The target was a DUF6527 family protein from an unclassified Paenibacillus, possibly a single domain of it: MILHPIEWSAGEKAWRFFCPGCKQFHPIVEGQWQFNGDMERPTFSPSLLVGAGTNEVCHSFIVDGKIQYLSDCFHELAGSTVDMPHSERKGMK

The starting binder was a 124-residue nanobody: QVQLVESGGGLVQAGDSLRLACAASGITDSIFIMGWFRQAPGKEREYIARIWRDKDDTYYADSVKGRYTISRDNAKNTAYLQMNSLKPEDTANYYCAARARNRGGDGRSSSSYWGQGTQVTVSS

In silico complex, binder last:
Amino acid sequence: MILHPIEWSAGEKAWRFFCPGCKQFHPIVEGQWQFNGDMERPTFSPSLLVGAGTNEVCHSFIVDGKIQYLSDCFHELAGSTVDMPHSERKGMK
Amino acid sequence: QVQLVESGGGLVQAGDSLRLACAASGITDSIFIMGWFRQAPGKEREYIARIWRDKDDTYYADSVKGRYTISRDNAKNTAYLQMNSLKPEDTANYYCAARARNRGGDGRSSSSYWGQGTQVTVSS
């Protein structure tokens, strides 16, 4: 699966996906982001910013099933674009 | 494991320059990225610059672009931040940050490190 459903606080519908740059899952909460509803080629808007102000910052756009990393990412995939991986991993680690 | 030690902070006047250094020690050949963050009193920490160990690739925050230059000396395992045209708004504690690959496994996991910080104070 590319997107894994999770329950967020107050029962909000959310997803997580595996980020190869951070080597961990990132959550996306529906309603806070617009989702095209395509589970195989997801698009979310606006950008996703995880860990702002930390040395694990990850900033990306999720477009047509791809992760477009911005140059301010503090990881090895900064500035690159990759396919969203399929993952069989259990929940967040 | 990696240790980071910053140096070069101090008290200067507006318009002055300073050069910060961040010396890494320990298992330093595993470092793949180094960068600088700063935190002014009462403000959130700001990510200001980073440099890749093995690529000519840099990033600068808009607040410092054109005034700050990040560089590296891989032989000394040291990153530098050249800060020019300093303003009172640049007053902050400046922190070095790094990520390094963990040994073992597939070699793709990494650990994050912070230095202790060096104070830069810019008087008007």

Residues are numbered sequentially along each chain, not by an antibody scheme. Nothing was tested at the bench; all structures and binding outcomes were computed.

The site lay in the target's loops, at Gly53 to Val57, Ser71 to Glu76, and Ala78. The nanobody met it with all three CDRs and with framework residues Phe37, Tyr47 and Trp114. Each mutant was compared with its parent, the best design up to that point.

## Mutant 1

Adopting F32L+I33V+R50V was predicted to loosen the hold on the target. In CDR1, Phe32 had rested against the target's His75 and Glu76, and Ile33 against Phe74. Arg50 in CDR2 had touched Phe74 and hydrogen-bonded to the Ser71 backbone, a bond valine cannot make. The mutant could not be placed reliably, so its contacts were unknown.

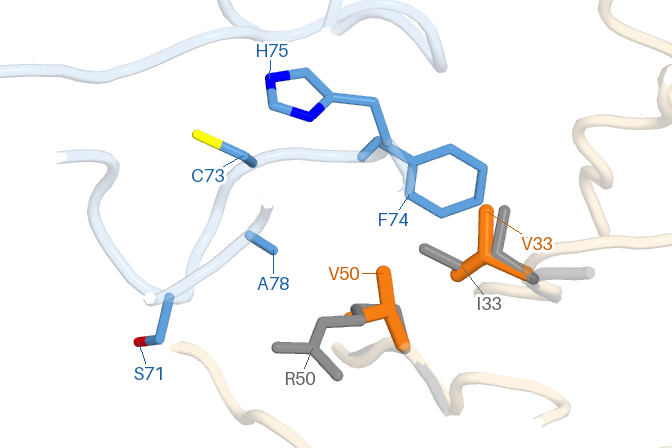
R50V and I33V on the parent's pose near target Ser71 and Phe74, with old side chains gray, new ones orange and target residues blue. In every panel, a dashed line is a polar contact in that particular model; the discussion ignores those that don't recur across predictions.

## Mutant 2

Swapping in I33K+W52H+D54K left a weaker predicted binder, with no dependable pose. In CDR2, Trp52 had covered the target's His75 and Glu76, while Asp54 had no regular partner. A charge beside the target's Phe74 and a smaller ring at position 52 may both have cost nonpolar contact.

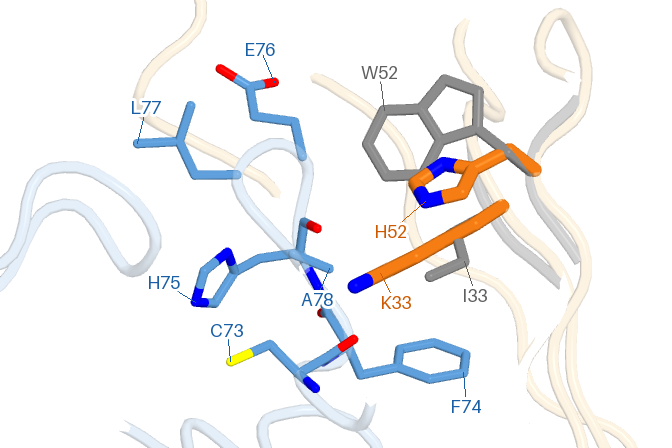
I33K and W52H on the parent's pose, near target Phe74, His75 and Glu76.

## Mutant 3

For I33R+W52Y+Y59L, predicted binding was lower and the pose uncertain. Position 33 again brought a charge toward the target's Phe74, and CDR2 lost the Tyr59 ring that had lain against Ser71 and Asp72. Tyrosine kept position 52 aromatic, but its own effect could not be separated.

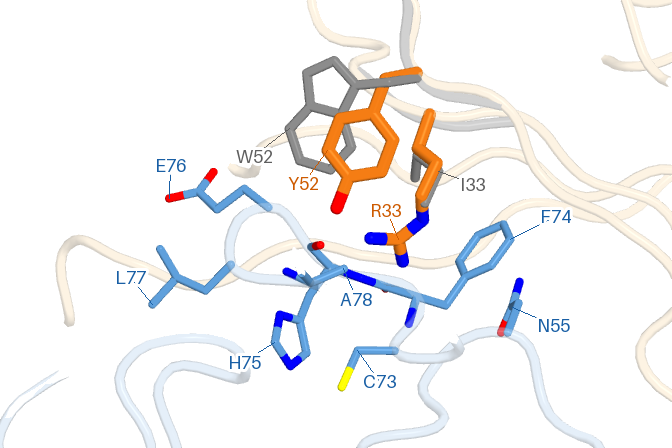
I33R and W52Y on the parent's pose, near target Phe74, His75 and Glu76.

## Mutant 4

The computed effect of Y59T+A98V+R101G was unfavorable, and no clear binding mode emerged. In CDR3, Ala98 had only grazed the target's Asn55 and Phe74, whereas Arg101 had formed a salt bridge with Glu76. Losing that charge and the Tyr59 ring plausibly contributed.

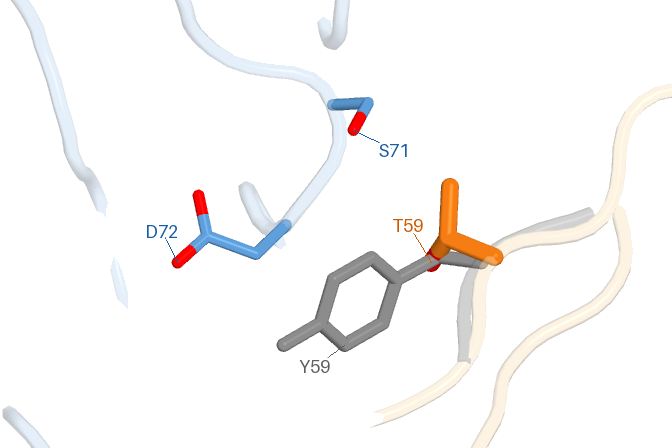
Y59T on the parent's pose, beside target Ser71 and Asp72.

## Mutant 5

The affinity of W52F+R108I was estimated to be higher than the parent's. Phe52 kept tryptophan's contacts with the target's His75 and Glu76, suggesting that a single nonpolar ring sufficed. In CDR3, Ile108 settled against the target's Lys23, which arginine had only brushed, perhaps because of their like charges. Framework Arg45 also reached the target's Gly53. Neither substitution was tested alone, and the pair became the new parent.

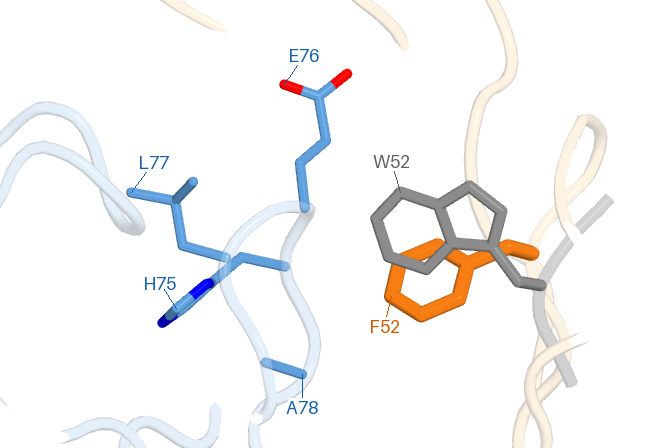
W52F beside target His75, Glu76 and Ala78.

## Mutant 6

In modelled binding, F52R+Y59K+Y113P was far inferior to the parent, and its position on the target was unresolved. Flexible cations replaced the rings that had met the target's His75, Glu76 and Asp72, and the nearby acids evidently did not compensate. Proline may also have distorted CDR3 at Tyr113, which had lightly touched the target's Asn55.

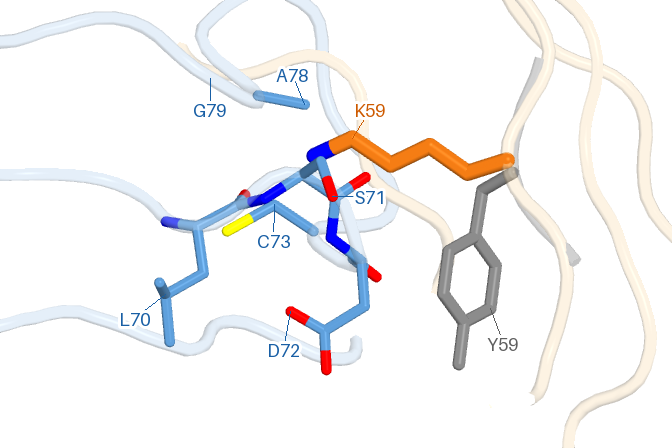
Y59K on the parent's pose, near target Ser71 and Asp72.

## Mutant 7

With I33W+R99N+S109Y, the target was predicted to be held much more weakly, in no well-defined orientation. Ile33 and CDR3 Arg99 had both contacted the target's Phe74, with Arg99 also hydrogen-bonding to its backbone. Tryptophan may have crowded this spot, and asparagine was probably too short to replace arginine. Ser109 had only skimmed the target's Lys23.

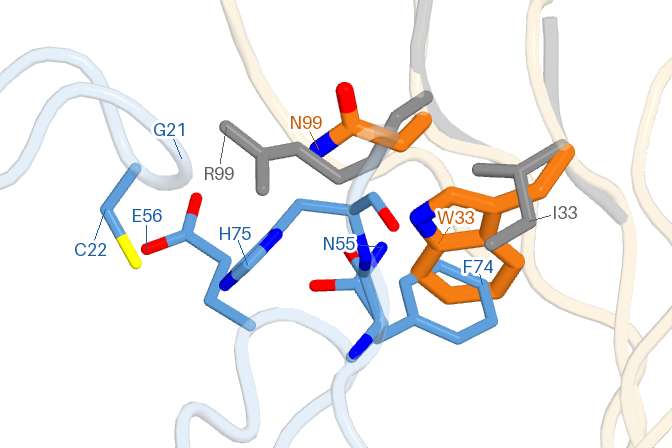
R99N and I33W on the parent's pose, near target Asn55, Glu56 and Phe74.

## Mutant 8

Introducing R50K+F52L gave a much weaker predicted binder, with no trustworthy pose. Charge and hydrophobicity were both conserved, so shape may have mattered. Lysine lacks the guanidinium group of Arg50, which had met the target's Ser71 and Phe74, and leucine lacks the flat face that had covered His75 and Glu76.

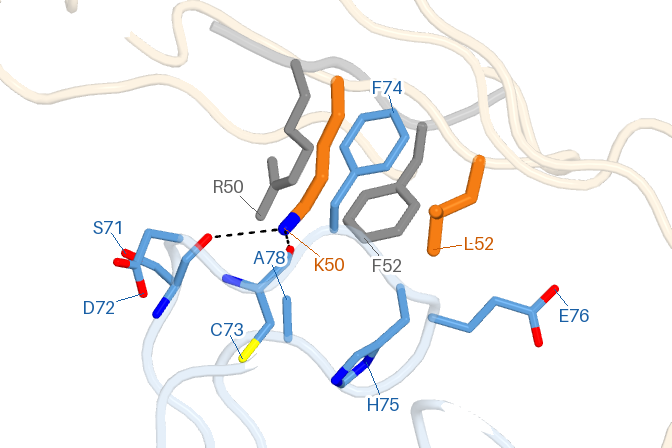
R50K and F52L near target Ser71, Phe74, His75 and Glu76.

## Mutant 9

For F52H+Y59T+S112Q, computed binding was far lower and the arrangement unclear. Ser112 in CDR3 had hydrogen-bonded to the target's Asn55 and Glu56, a spacing that the longer glutamine may not have suited. The mutant also made the ring at position 52 polar and removed the one facing the target's Asp72.

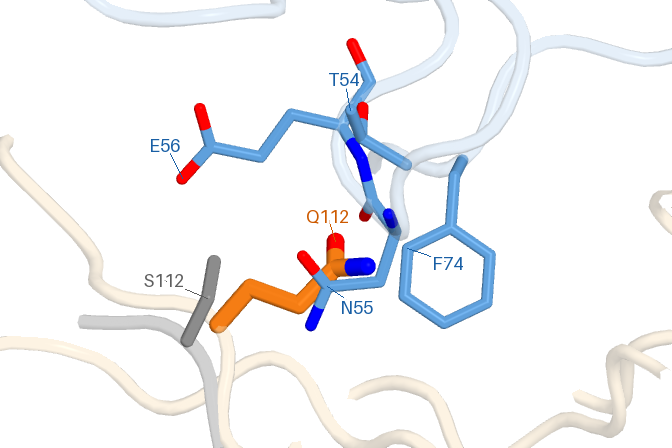
S112Q on the parent's pose, near target Asn55 and Glu56.

## Mutant 10

The predicted effect of R50Y+Y113N was strongly unfavorable, and the mutant could not be positioned with confidence. Tyr113 had made only marginal contact with the target's Asn55. The likelier cause was therefore the rigid tyrosine replacing Arg50, which had reached past the target's Phe74 to the Ser71 backbone.

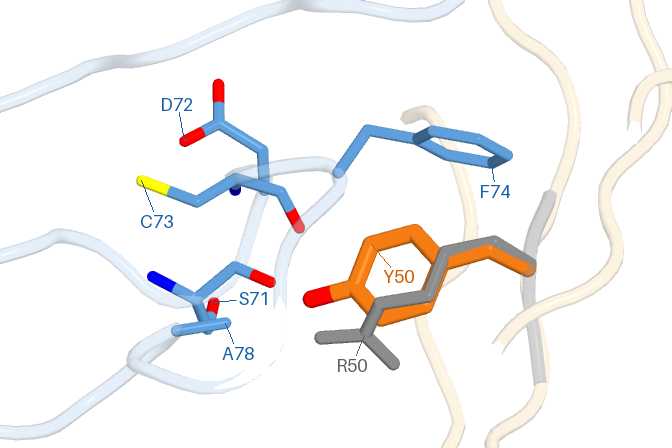
R50Y on the parent's pose, near target Ser71 and Phe74.

## Mutant 11

The affinity of R50T+K55Y+S109Q was estimated to be far below the parent's, again without a reliable pose. Threonine was probably too short to reach the target's Ser71, and CDR2 lost the lysine that had hydrogen-bonded to the Glu76 backbone. Ser109 had offered little contact to lose.

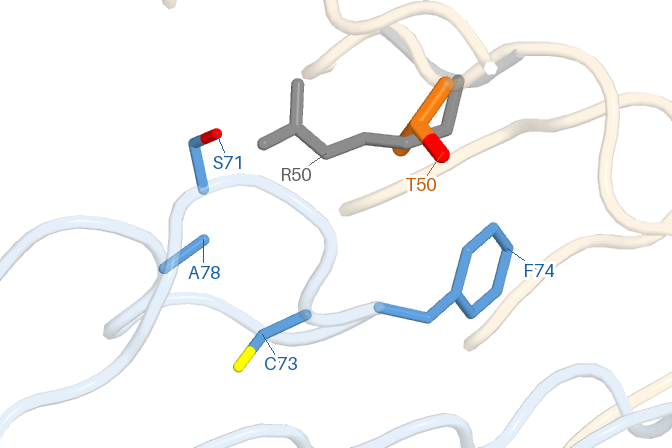
R50T on the parent's pose, near target Ser71 and Phe74.

## Mutant 12

As a binder, F52S+A97I was predicted to be much inferior to the parent, and no convincing complex formed. Serine could cover little of the target's His75 and Glu76. Isoleucine added bulk at the base of CDR3, where Ala97 had sat against the target's Asn55, possibly with little room to spare.

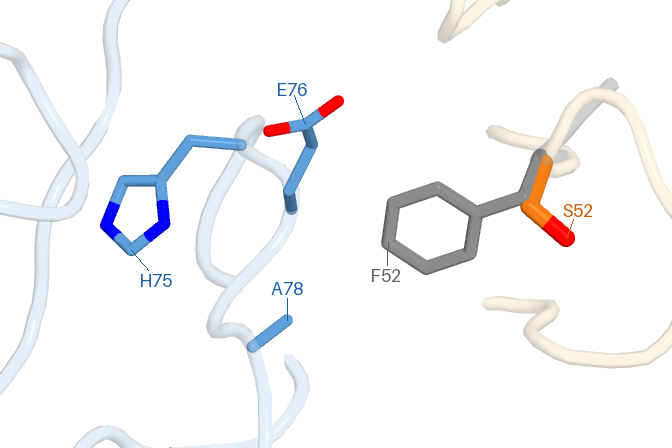
F52S on the parent's pose, beside target His75, Glu76 and Ala78.

## Mutant 13

Adopting I33V+K55R+S110R was predicted to tighten the hold on the target. Val33 stayed against the target's Phe74, while Arg55 gave up lysine's backbone hydrogen bond and only brushed Glu76 and Ala78. In CDR3, where Ser110 had lacked a partner, arginine formed a salt bridge with Glu76, although it also lay against the like-charged Lys23. Framework Tyr47 gained a hydrogen bond to the target's Asp72 backbone. The salt bridge was a plausible but unisolated source of the gain, and all three substitutions were carried forward.

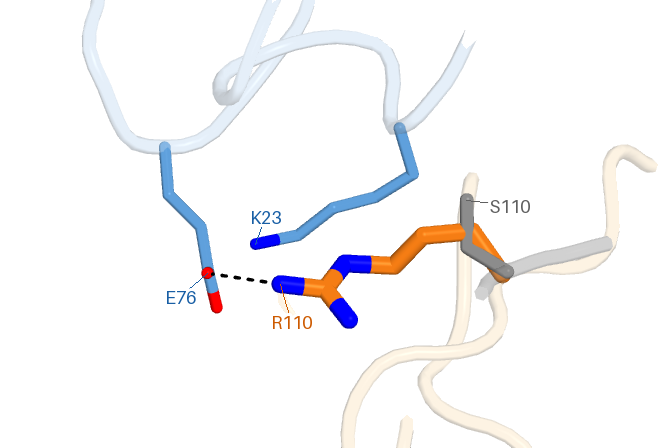
S110R with target Lys23 and Glu76.

## Mutant 14

Swapping in D54K+R99K+R110T left a weaker predicted binder. Position 54 remained away from the target. Lys99 still touched the target's Phe74 but traded arginine's backbone hydrogen bond for a salt bridge with Glu56, and Thr110 lost the contacts with Glu76 and Lys23. The binder's Phe37 gained contact with Phe74, while Phe32 left His75. The new salt bridge apparently did not offset the losses.

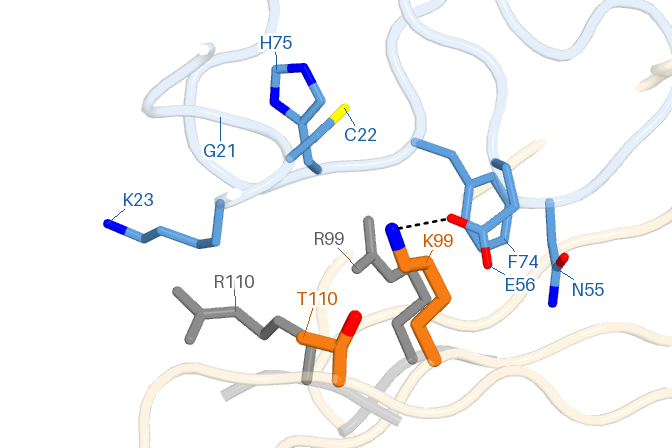
R99K and R110T near target Lys23, Glu56 and Phe74.

## Mutant 15

For V33L+G107R+I108R, predicted binding was higher. Leu33 extended valine's contact with the target's Phe74 to His75. Neither CDR3 arginine engaged the target consistently, so the Lys23 contact of Ile108 proved dispensable. The binder's Phe37 and Ala97 gained contact with Phe74, and Ser112 with Glu56. Meanwhile Arg50 lost a hydrogen bond to the Cys73 backbone, and Ala97 and Ala98 lost their links to Asn55. Closer enclosure of Phe74 may explain the gain, and this mutant became the parent.

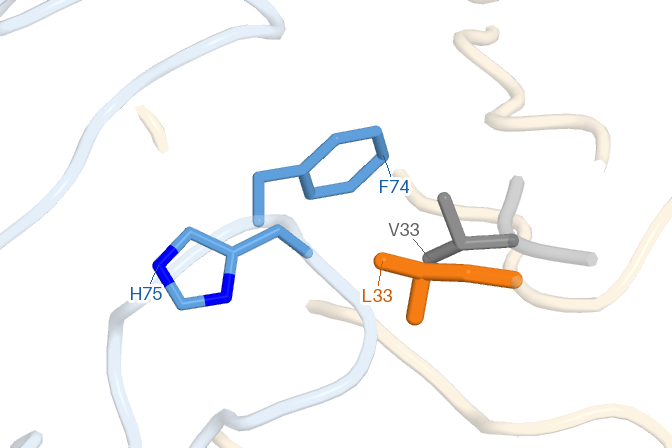
V33L beside target Phe74 and His75.

## Mutant 16

The computed effect of L33Y+F52V+Y113S was strongly unfavorable, and the pose was indeterminate. Tyrosine may have been too large for the space beside the target's Phe74 and His75, and valine too small to span His75, Glu76 and Ala78. Tyr113 had bonded to the target's Asn55 through its backbone, which serine could in principle also do.

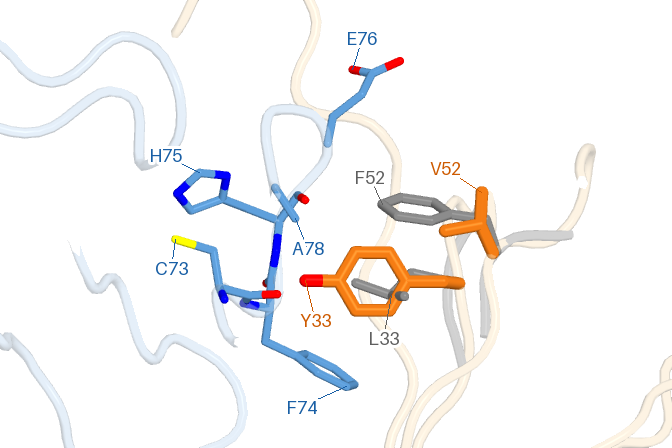
L33Y and F52V on the parent's pose, near target Phe74, His75 and Glu76.

## Mutant 17

The affinity of R50K+A97V was estimated to be far lower than the parent's. Yet both positions still touched the target's Phe74, and Lys50 hydrogen-bonded to the backbones of Ser71 and Cys73. The binder's Arg55 gained a bond to the Ala78 backbone, Ser112 switched from Glu56 to Asn55, and Phe37 left Gly53. These modest shifts did not explain so large a drop.

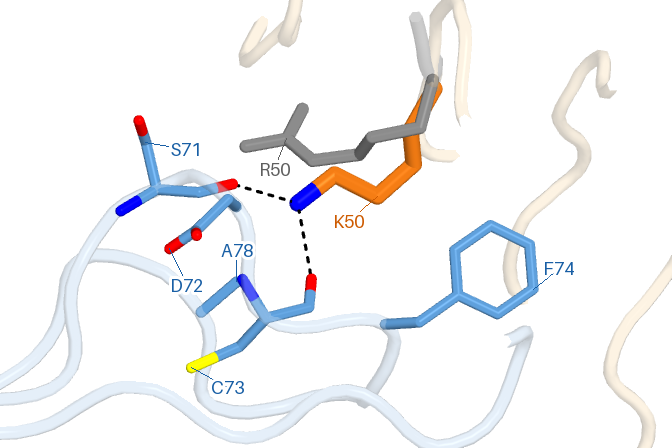
R50K near target Ser71, Cys73 and Phe74.

## Final design and site preferences

The best design was mutant 15, carrying I33L+W52F+K55R+G107R+S110R relative to the start: QVQLVESGGGLVQAGDSLRLACAASGITDSIFLMGWFRQAPGKEREYIARIFRDRDDTYYADSVKGRYTISRDNAKNTAYLQMNSLKPEDTANYYCAARARNRGGDRRSRSSYWGQGTQVTVSS

Its predicted binding was far better than the starting nanobody's, although the modelled interface was only moderately confident.

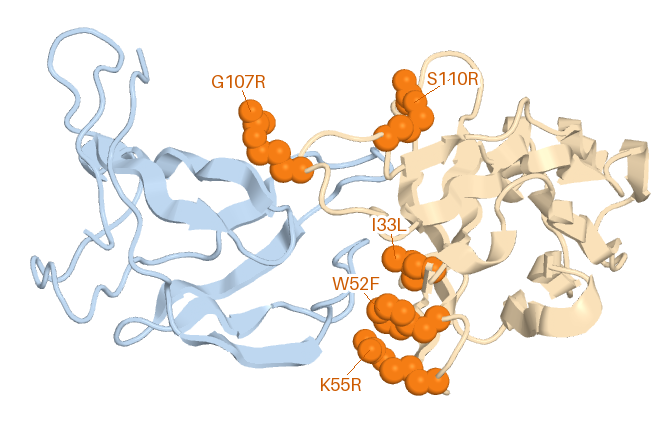
The whole final complex, with the target pale blue, the binder pale orange and side chains that differ from the start as orange spheres.

The predictions favored enclosing the target's Phe74 with the binder's Leu33, Phe37, Tyr47, Arg50, Ala97 and Arg99. Position 33 suited a medium aliphatic side chain, and position 52 a nonpolar ring, best phenylalanine, covering His75 and Glu76 alongside Phe32. Arginines at 50 and 99 supplied hydrogen bonds to the target's backbone, and Tyr59 lay over Ser71 and Asp72. Arg101 paired with the target's Glu76; Arg110 may have helped, but it was not among the final design's main contacts. Ser112, the Tyr113 backbone and Trp114 held the loop from Thr54 to Glu56.

The predictions disfavored mutants with charged or aromatic residues at 33, polar or non-aromatic residues at 52, larger residues at 97, or any tested replacement of Arg50, Tyr59 or Arg99, even lysine for arginine. Because every mutant combined substitutions, these preferences remain inferences from recurring patterns.